# Editing a nanobody against a PqqD family protein

The target is a PqqD family protein from Bacillota, and the chain shown may be one domain of it. The binder is a nanobody, a single antibody domain of 115 residues. Both are numbered sequentially along the chains shown, not by an antibody scheme.

Target sequence: MAIPFIMMSLDKPRKLRFGMGAMVEFEQLTGIKLMELNDEMSMDVCSKLLWIMLKQEDKELTLEKTCELIDEYAESITEVITAITKAIEAAFQKETNHPNVKPLKK

Starting binder sequence: EVQLVESGGGLVQAGESLRLSCAASGSVLFILETGWYRQPPGKQREGVAAIDIDGDLTYAESVKGRFAISKANAKNTVYLQMNSLRPEDTAVYYCKVRHMGQDYWGQGTQVTVSS

The two are predicted to dock like this:
Amino acid sequence: MAIPFIMMSLDKPRKLRFGMGAMVEFEQLTGIKLMELNDEMSMDVCSKLLWIMLKQEDKELTLEKTCELIDEYAESITEVITAITKAIEAAFQKETNHPNVKPLKK
Amino acid sequence: EVQLVESGGGLVQAGESLRLSCAASGSVLFILETGWYRQPPGKQREGVAAIDIDGDLTYAESVKGRFAISKANAKNTVYLQMNSLRPEDTAVYYCKVRHMGQDYWGQGTQVTVSS
Repeated sequence: MAIPFIMMSLDKPRKLRFGMGAMVEFEQLTGIKLMELNDEMSMDVCSKLLWIMLKQEDKELTLEKTCELIDEYAESITEVITAITKAIEAAFQKETNHPNVKPLKK
Repeated sequence: EVQLVESGGGLVQAGESLRLSCAASGSVLFILETGWYRQPPGKQREGVAAIDIDGDLTYAESVKGRFAISKANAKNTVYLQMNSLRPEDTAVYYCKVRHMGQDYWGQGTQVTVSS
């Protein structure tokens, strides 16, 4: 299964991926199930999610360095949350067919 | 589980405006992909306006220039501003939010436009 990535500009363009291995790692690290994420969101959880997503493409990246990247390069915490959310939605993307609904044309 | 509640529908005269709201609650992190759909009497539900995951807006040709979709993530709420309403806009309006690969729909709110 090819898990899509999301691009995020930090010190350089970086890829975020949230595949099954990353999901399992997140749950093991935090004890938080993905379905509980909104209820458990904190700066601690947010930084760990971003770190796990980034280290899929940069295996030497540490949580401490990730926090430094956020501090130095992210325009806002909202940008970080948006990027994390995009990566989660990309991992759960599914084609829906609604035969009784006319779709919008792009 | 995501729950969506539409409000703001009603009976108005042609040429008037309405603003629909769609409040999301439950396990929703951030509303990114969302849209408004409508089902006119005796017709298939059809797309009206949408925001895609990149924030790009799309409108049905019949509503361009009259309707505006927006969202306020601080309130987990999606809006549809409907201006210059016409009798043809009469329908049940539904909001949709995509969350974790699933589409969630509201219960619908009736908009009736009389001439």

The structures are modelled, and every verdict on binding is likewise computed, resting on how a structure prediction model scored the interface; nothing here is measured.

In the starting model, the binder's CDR1 lies against target helix residues such as T85 and K86 and the nearby loop at N38. In CDR2, D54 forms a salt bridge with target K86. In CDR3, M100 sits against target I88 and F92, while R98 and D103 reach the loop from K94 to H98. Framework residues Y37 and Q44 to G47 hold the target's tail, from P99 to K102. Each step below edits the incumbent, the best design so far.

## Step 1: D52E and D103R

Q: What happens when D52 in CDR2 becomes glutamate and D103 in CDR3 becomes arginine?

A: The pair underperforms the incumbent in silico, so the starting design stays. D52 only grazes target K106, while D103 hydrogen-bonds to T96 and H98. The model gives neither new side chain a settled placement. D103R swaps a negative charge for a positive one, which may disturb those contacts, but the two edits came together and the blame can't be divided.

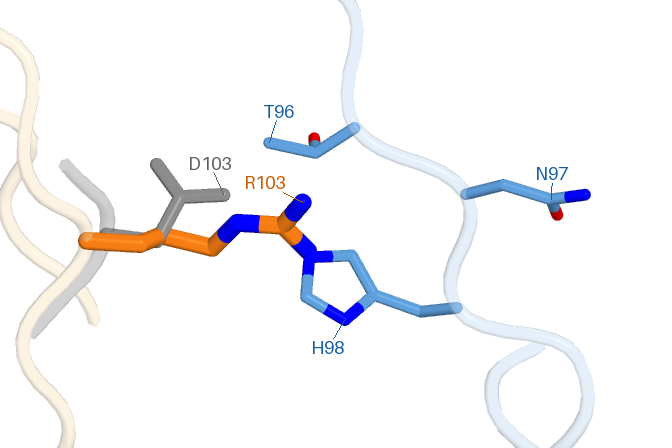
Close-up of D103R laid onto the earlier design's pose, with the old side chain gray, the new one orange and target residues T96, N97 and H98 blue. Dashes in these pictures mark polar contacts in a single prediction; the text follows the consensus of the predictions, so the two can differ.

## Step 2: T58S and M100A

Q: How does the design respond when two side chains are trimmed, T58 in CDR2 to serine and M100 in CDR3 to alanine?

A: It ranks lower than the incumbent, which is kept. T58 rests on target L104. M100 lies against I88 and F92, and its backbone hydrogen-bonds to E89. Alanine offers much less greasy surface than methionine, a likely part of the loss, though T58S may contribute too. The variant's own contacts can't be read with confidence.

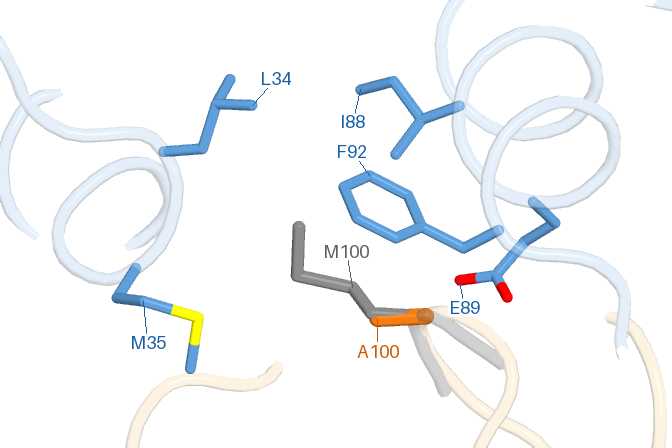
Close-up of M100A laid onto the earlier design's pose, with target residues L34, M35, I88, E89 and F92.

## Step 3: D52K

Q: What does reversing the charge at D52, in CDR2, do?

A: D52K underperforms in silico, and the incumbent is unchanged. The original aspartate has only a light contact with target K106, and the lysine has no reliable modelled position. One plausible reason is charge: lysine brings a positive group towards a positive target residue.

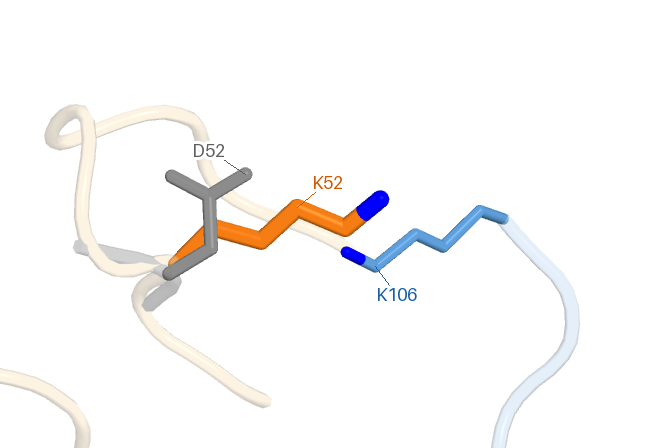
Close-up of D52K laid onto the earlier design's pose, with target residue K106.

## Step 4: D103W

Q: Can D103, near the end of CDR3, be replaced by a large aromatic residue?

A: D103W ranks level with the incumbent, so it isn't carried forward. The hydrogen bonds to T96 and H98 go, and the tryptophan lies against target E95 instead. Elsewhere, R98 gains a hydrogen bond to the backbone of Q93, and the backbone of G101 gains one to E89. These new contacts may offset the lost ones.

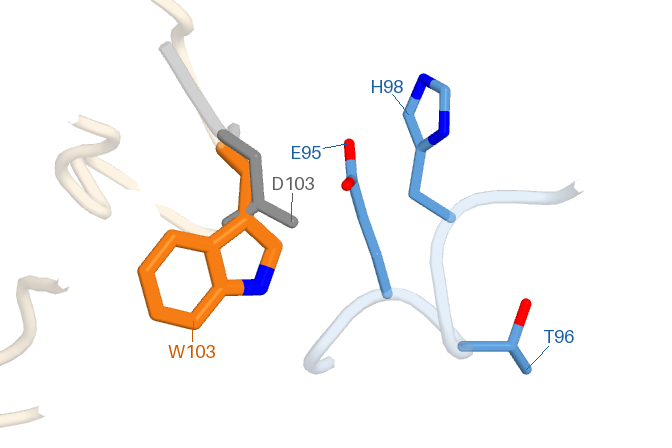
Close-up of D103W, with target residues E95, T96 and H98.

## Step 5: L32Q

Q: What if L32, in CDR1, becomes glutamine, which is similar in size but polar?

A: This edit ranks lower, and the incumbent holds. L32 sits against target T85 and K86, but the glutamine has no dependable placement there. Glutamine is costlier than leucine to strip of water, which may explain the drop.

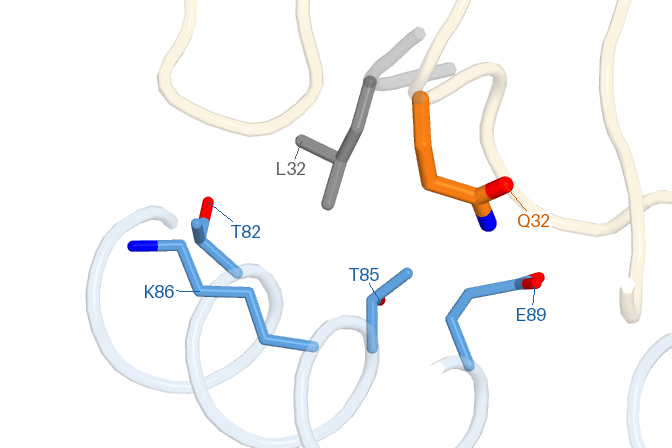
Close-up of L32Q, with target residues T82, T85, K86 and E89.

## Step 6: L32M and Y59V

Q: How does the design fare with L32 in CDR1 changed to methionine and Y59 in CDR2 changed to valine?

A: There is no real difference in silico, and the incumbent remains. M32 keeps the contacts with target T85 and K86, and V59 touches L104 as lightly as the tyrosine did. Methionine is greasy like leucine, which fits the even result.

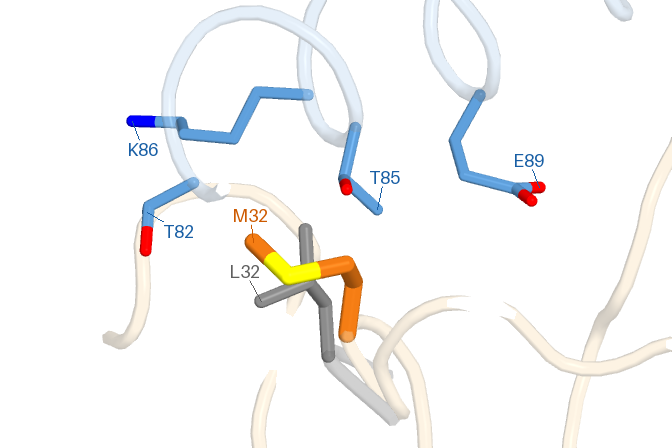
Close-up of L32M, with target residues T82, T85, K86 and E89.

## Step 7: L29A

Q: What follows from cutting L29, in CDR1, down to alanine?

A: L29A far outperforms the incumbent in silico and takes its place. L29 had packed against target N38, M41 and T85, with a backbone hydrogen bond to N38. A29 sits against L37 and N38 instead. Its neighbor F30 loses I81 but gains L34 and L37, while V28 now packs against D39. The smaller side chain may let CDR1 settle closer to this loop. The gain comes despite lost backbone hydrogen bonds from V28 to N38 and from M100 to E89.

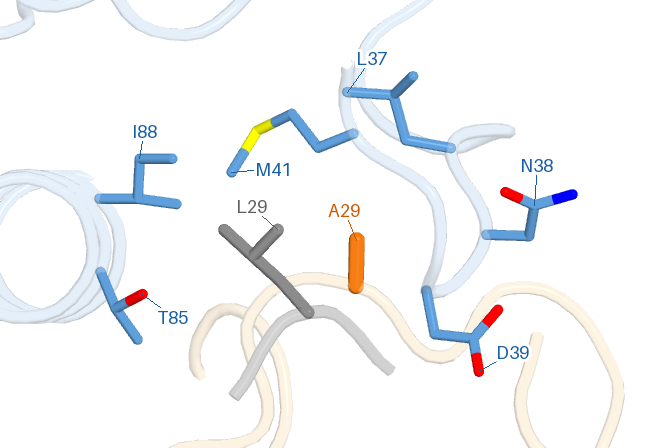
Close-up of L29A, with target residues L37, N38, D39, M41, T85 and I88.

## Step 8: V28T

Q: What does threonine do in place of V28, next door in CDR1?

A: V28T ranks higher and becomes the incumbent. Valine had only packed against target N38 and D39. The threonine side chain hydrogen-bonds to the backbone of D39, and the two backbones pair at L37. Threonine is close to valine in shape but carries a hydroxyl, which probably suits this polar stretch. One backbone hydrogen bond, between G101 and target K94, is lost.

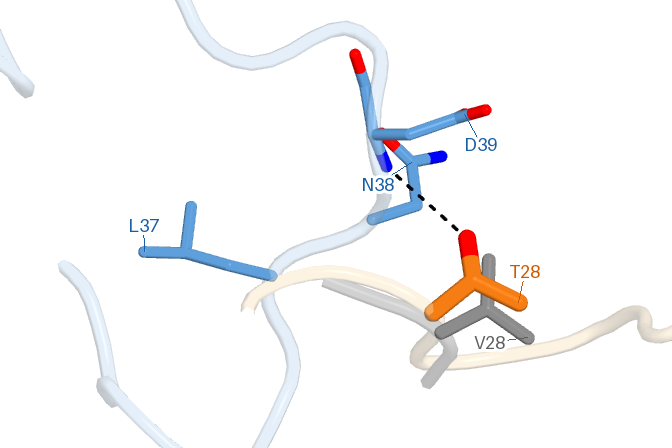
Close-up of V28T, with target residues L37, N38 and D39.

## Step 9: S27F

Q: Can S27, at the start of CDR1, become phenylalanine?

A: S27F ranks far lower, so the incumbent stands. The serine side chain hydrogen-bonds to the backbone of target M35 and rests on E36, whereas the phenylalanine merely brushes N38. T28 also loses its hydrogen bonds to L37 and D39, and A29 loses its backbone link to L37. The bulky ring probably displaces this end of the loop. M100 regains its bond to E89, but that doesn't make up the difference.

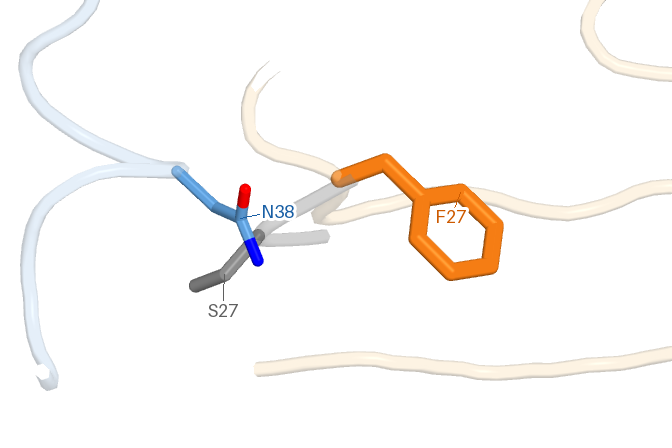
Close-up of S27F, with the old binder laid onto the new pose and target residue N38.

## Step 10: I31L and E33S

Q: What is the effect of changing I31 to leucine and E33 to serine, both in CDR1?

A: Together they underperform by a wide margin in silico, and the incumbent is retained. I31 has only a slight contact with target T85, and E33 has no steady one. The modelled contacts therefore don't explain so large a drop, nor do they show which edit matters.

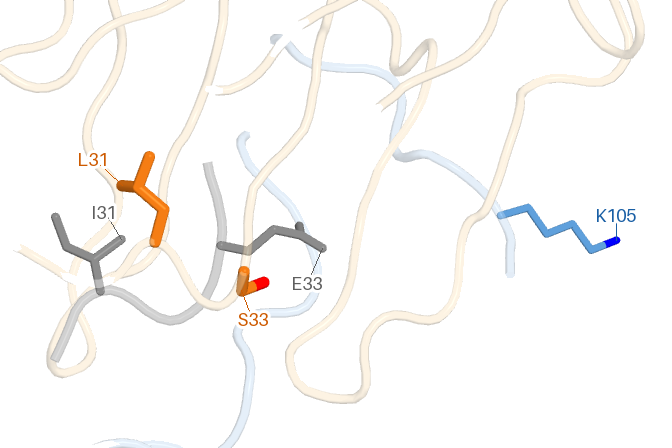
Close-up of E33S and I31L, with target residue K105.

## Step 11: T28G and R98N

Q: What if T28 in CDR1 becomes glycine while R98 in CDR3 becomes asparagine?

A: The double edit ranks far lower, leaving the incumbent in place. T28 holds L37 and D39 as described in step 8. R98 forms a salt bridge with target E89 and hydrogen-bonds to T96 and the backbone of K94. Asparagine has no charge to pair with E89, and glycine has no side chain to reach D39. Either loss could hurt, and this step can't separate them.

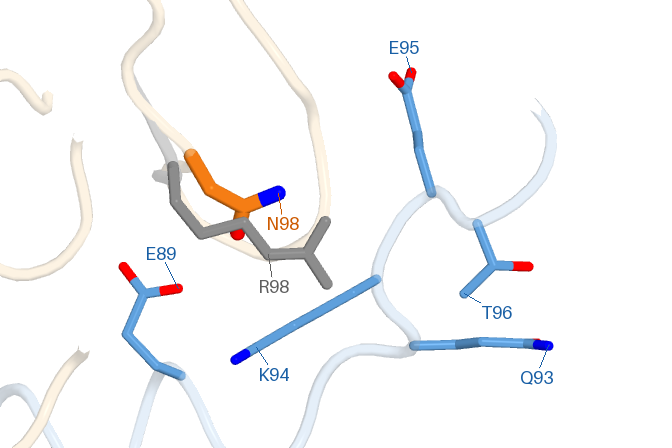
Close-up of R98N, with target residues E89, Q93, K94, E95 and T96.

## Step 12: L32K

Q: How does a positive charge fare at L32, in CDR1?

A: L32K falls far behind the incumbent in silico and is dropped. Leucine and lysine are both modelled against target T85 and E89, so the contact list alone doesn't account for the result. A likely reason is the cost of placing a charged group on a greasy contact, with target K86 also close by.

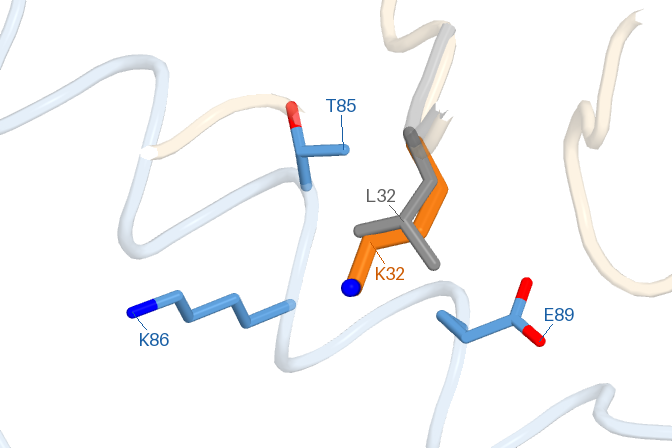
Close-up of L32K, with target residues T85, K86 and E89.

## Step 13: T28G

Q: What does glycine at T28 do on its own?

A: T28G alone ranks far lower, and the incumbent stays. Glycine can't supply the side-chain hydrogen bond to the backbone of D39, and its flexibility may loosen the backbone pairing with L37. This edit is thus damaging by itself in the predictions, while the separate effect of R98N remains unknown.

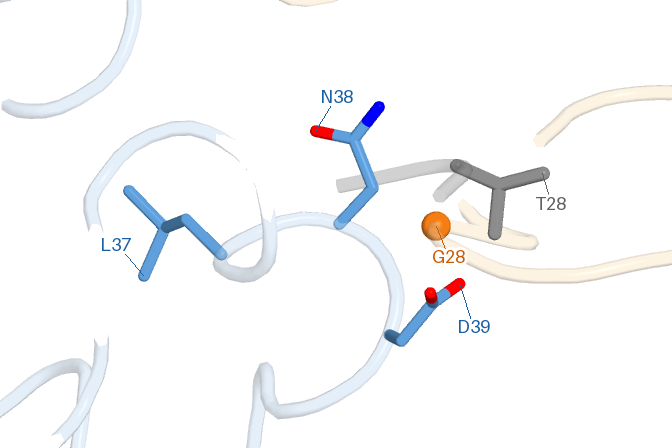
Close-up of T28G, with target residues L37, N38 and D39.

## Step 14: Y59E and G101I

Q: What happens with Y59 in CDR2 changed to glutamate and G101 in CDR3 changed to isoleucine?

A: The pair far underperforms in silico, so nothing is carried forward. Y59 just touches target L104, and the backbone of G101 hydrogen-bonds to E89. Isoleucine's bulk may not fit where glycine sat, and glutamate puts a charge beside a greasy residue. Which edit costs more is unresolved.

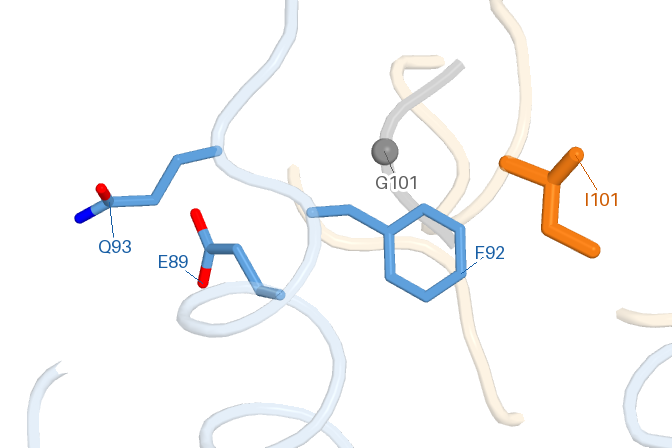
Close-up of G101I, with target residues E89, F92 and Q93.

## Step 15: Y59F

Q: Does it matter if Y59, in CDR2, loses its hydroxyl?

A: Y59F ranks about even with the incumbent, which is kept. Tyrosine and phenylalanine both make the same faint contact with target L104. The hydroxyl seems to contribute little here.

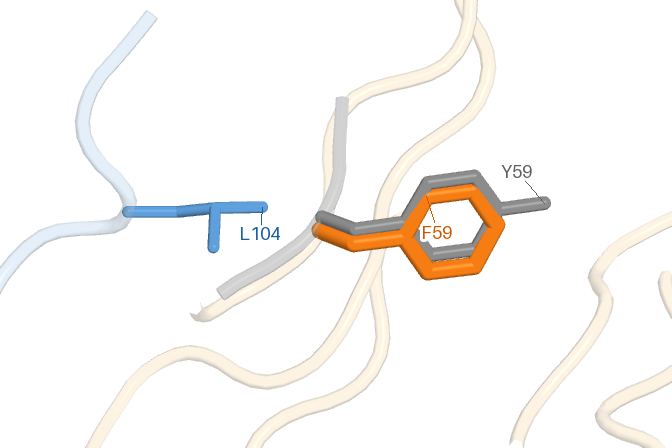
Close-up of Y59F, with target residue L104.

## Step 16: L32I and H99R

Q: What do isoleucine at L32 in CDR1 and arginine at H99 in CDR3 do together?

A: They rank higher, and the result is the new incumbent. I32 keeps target T85 and E89 and adds K86. H99 had no steady contact, whereas the R99 side chain hydrogen-bonds to the backbone of L34 and M35. The M100 backbone also regains its bond to E89. Arginine's long, polar reach is a plausible source of the gain, but the two edits weren't tested apart.

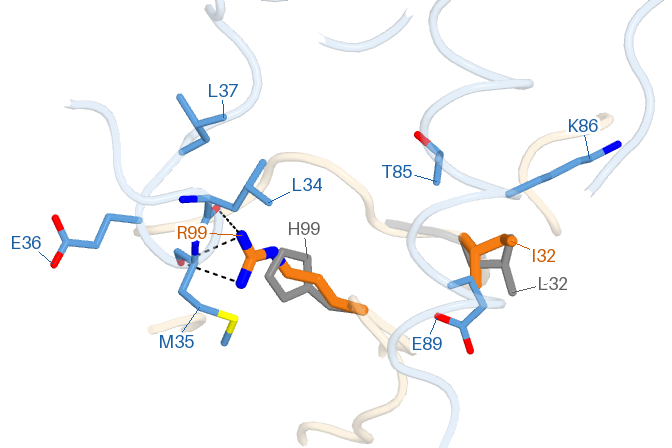
Close-up of L32I and H99R, with target residues L34, M35, E36, L37, T85, K86 and E89.

## The final design

The best design overall is the product of step 16, carrying V28T, L29A, L32I and H99R. It ranks far above the starting design in silico, with a confidently modelled interface.

Final binder sequence: EVQLVESGGGLVQAGESLRLSCAASGSTAFIIETGWYRQPPGKQREGVAAIDIDGDLTYAESVKGRFAISKANAKNTVYLQMNSLRPEDTAVYYCKVRRMGQDYWGQGTQVTVSS

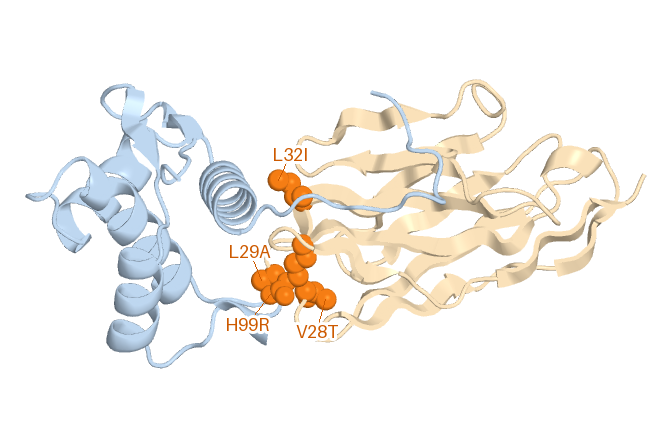
The whole final complex, target pale blue and binder pale orange, with the side chains that differ from the start as orange spheres.

## What this target wants from a binder

The predictions favor a CDR1 that fits closely along the target's L34 to D39 stretch. Position 27 suits a small polar residue, and phenylalanine is one to avoid. Position 28 favors threonine over valine, and glycine is strongly disfavored. Position 29 does better with alanine than with leucine. Position 32 wants a greasy side chain: leucine and isoleucine serve, methionine appears tolerated, and glutamine and lysine do not.

In CDR3, a greasy M100 against I88 and F92 looks valuable, though its trimming was tested only alongside T58S. R98 pairs with E89, and R99 reaches the backbone of L34 and M35; both look useful, but neither was isolated. Position 103 accepts tryptophan as readily as aspartate, while arginine there is doubtful.

In CDR2, lysine at position 52 is best avoided near K106. Position 59 tolerates phenylalanine and, it seems, valine. D54, paired with K86, and the framework residues along the target's tail were never edited, so their importance is inferred only from the modelled contacts.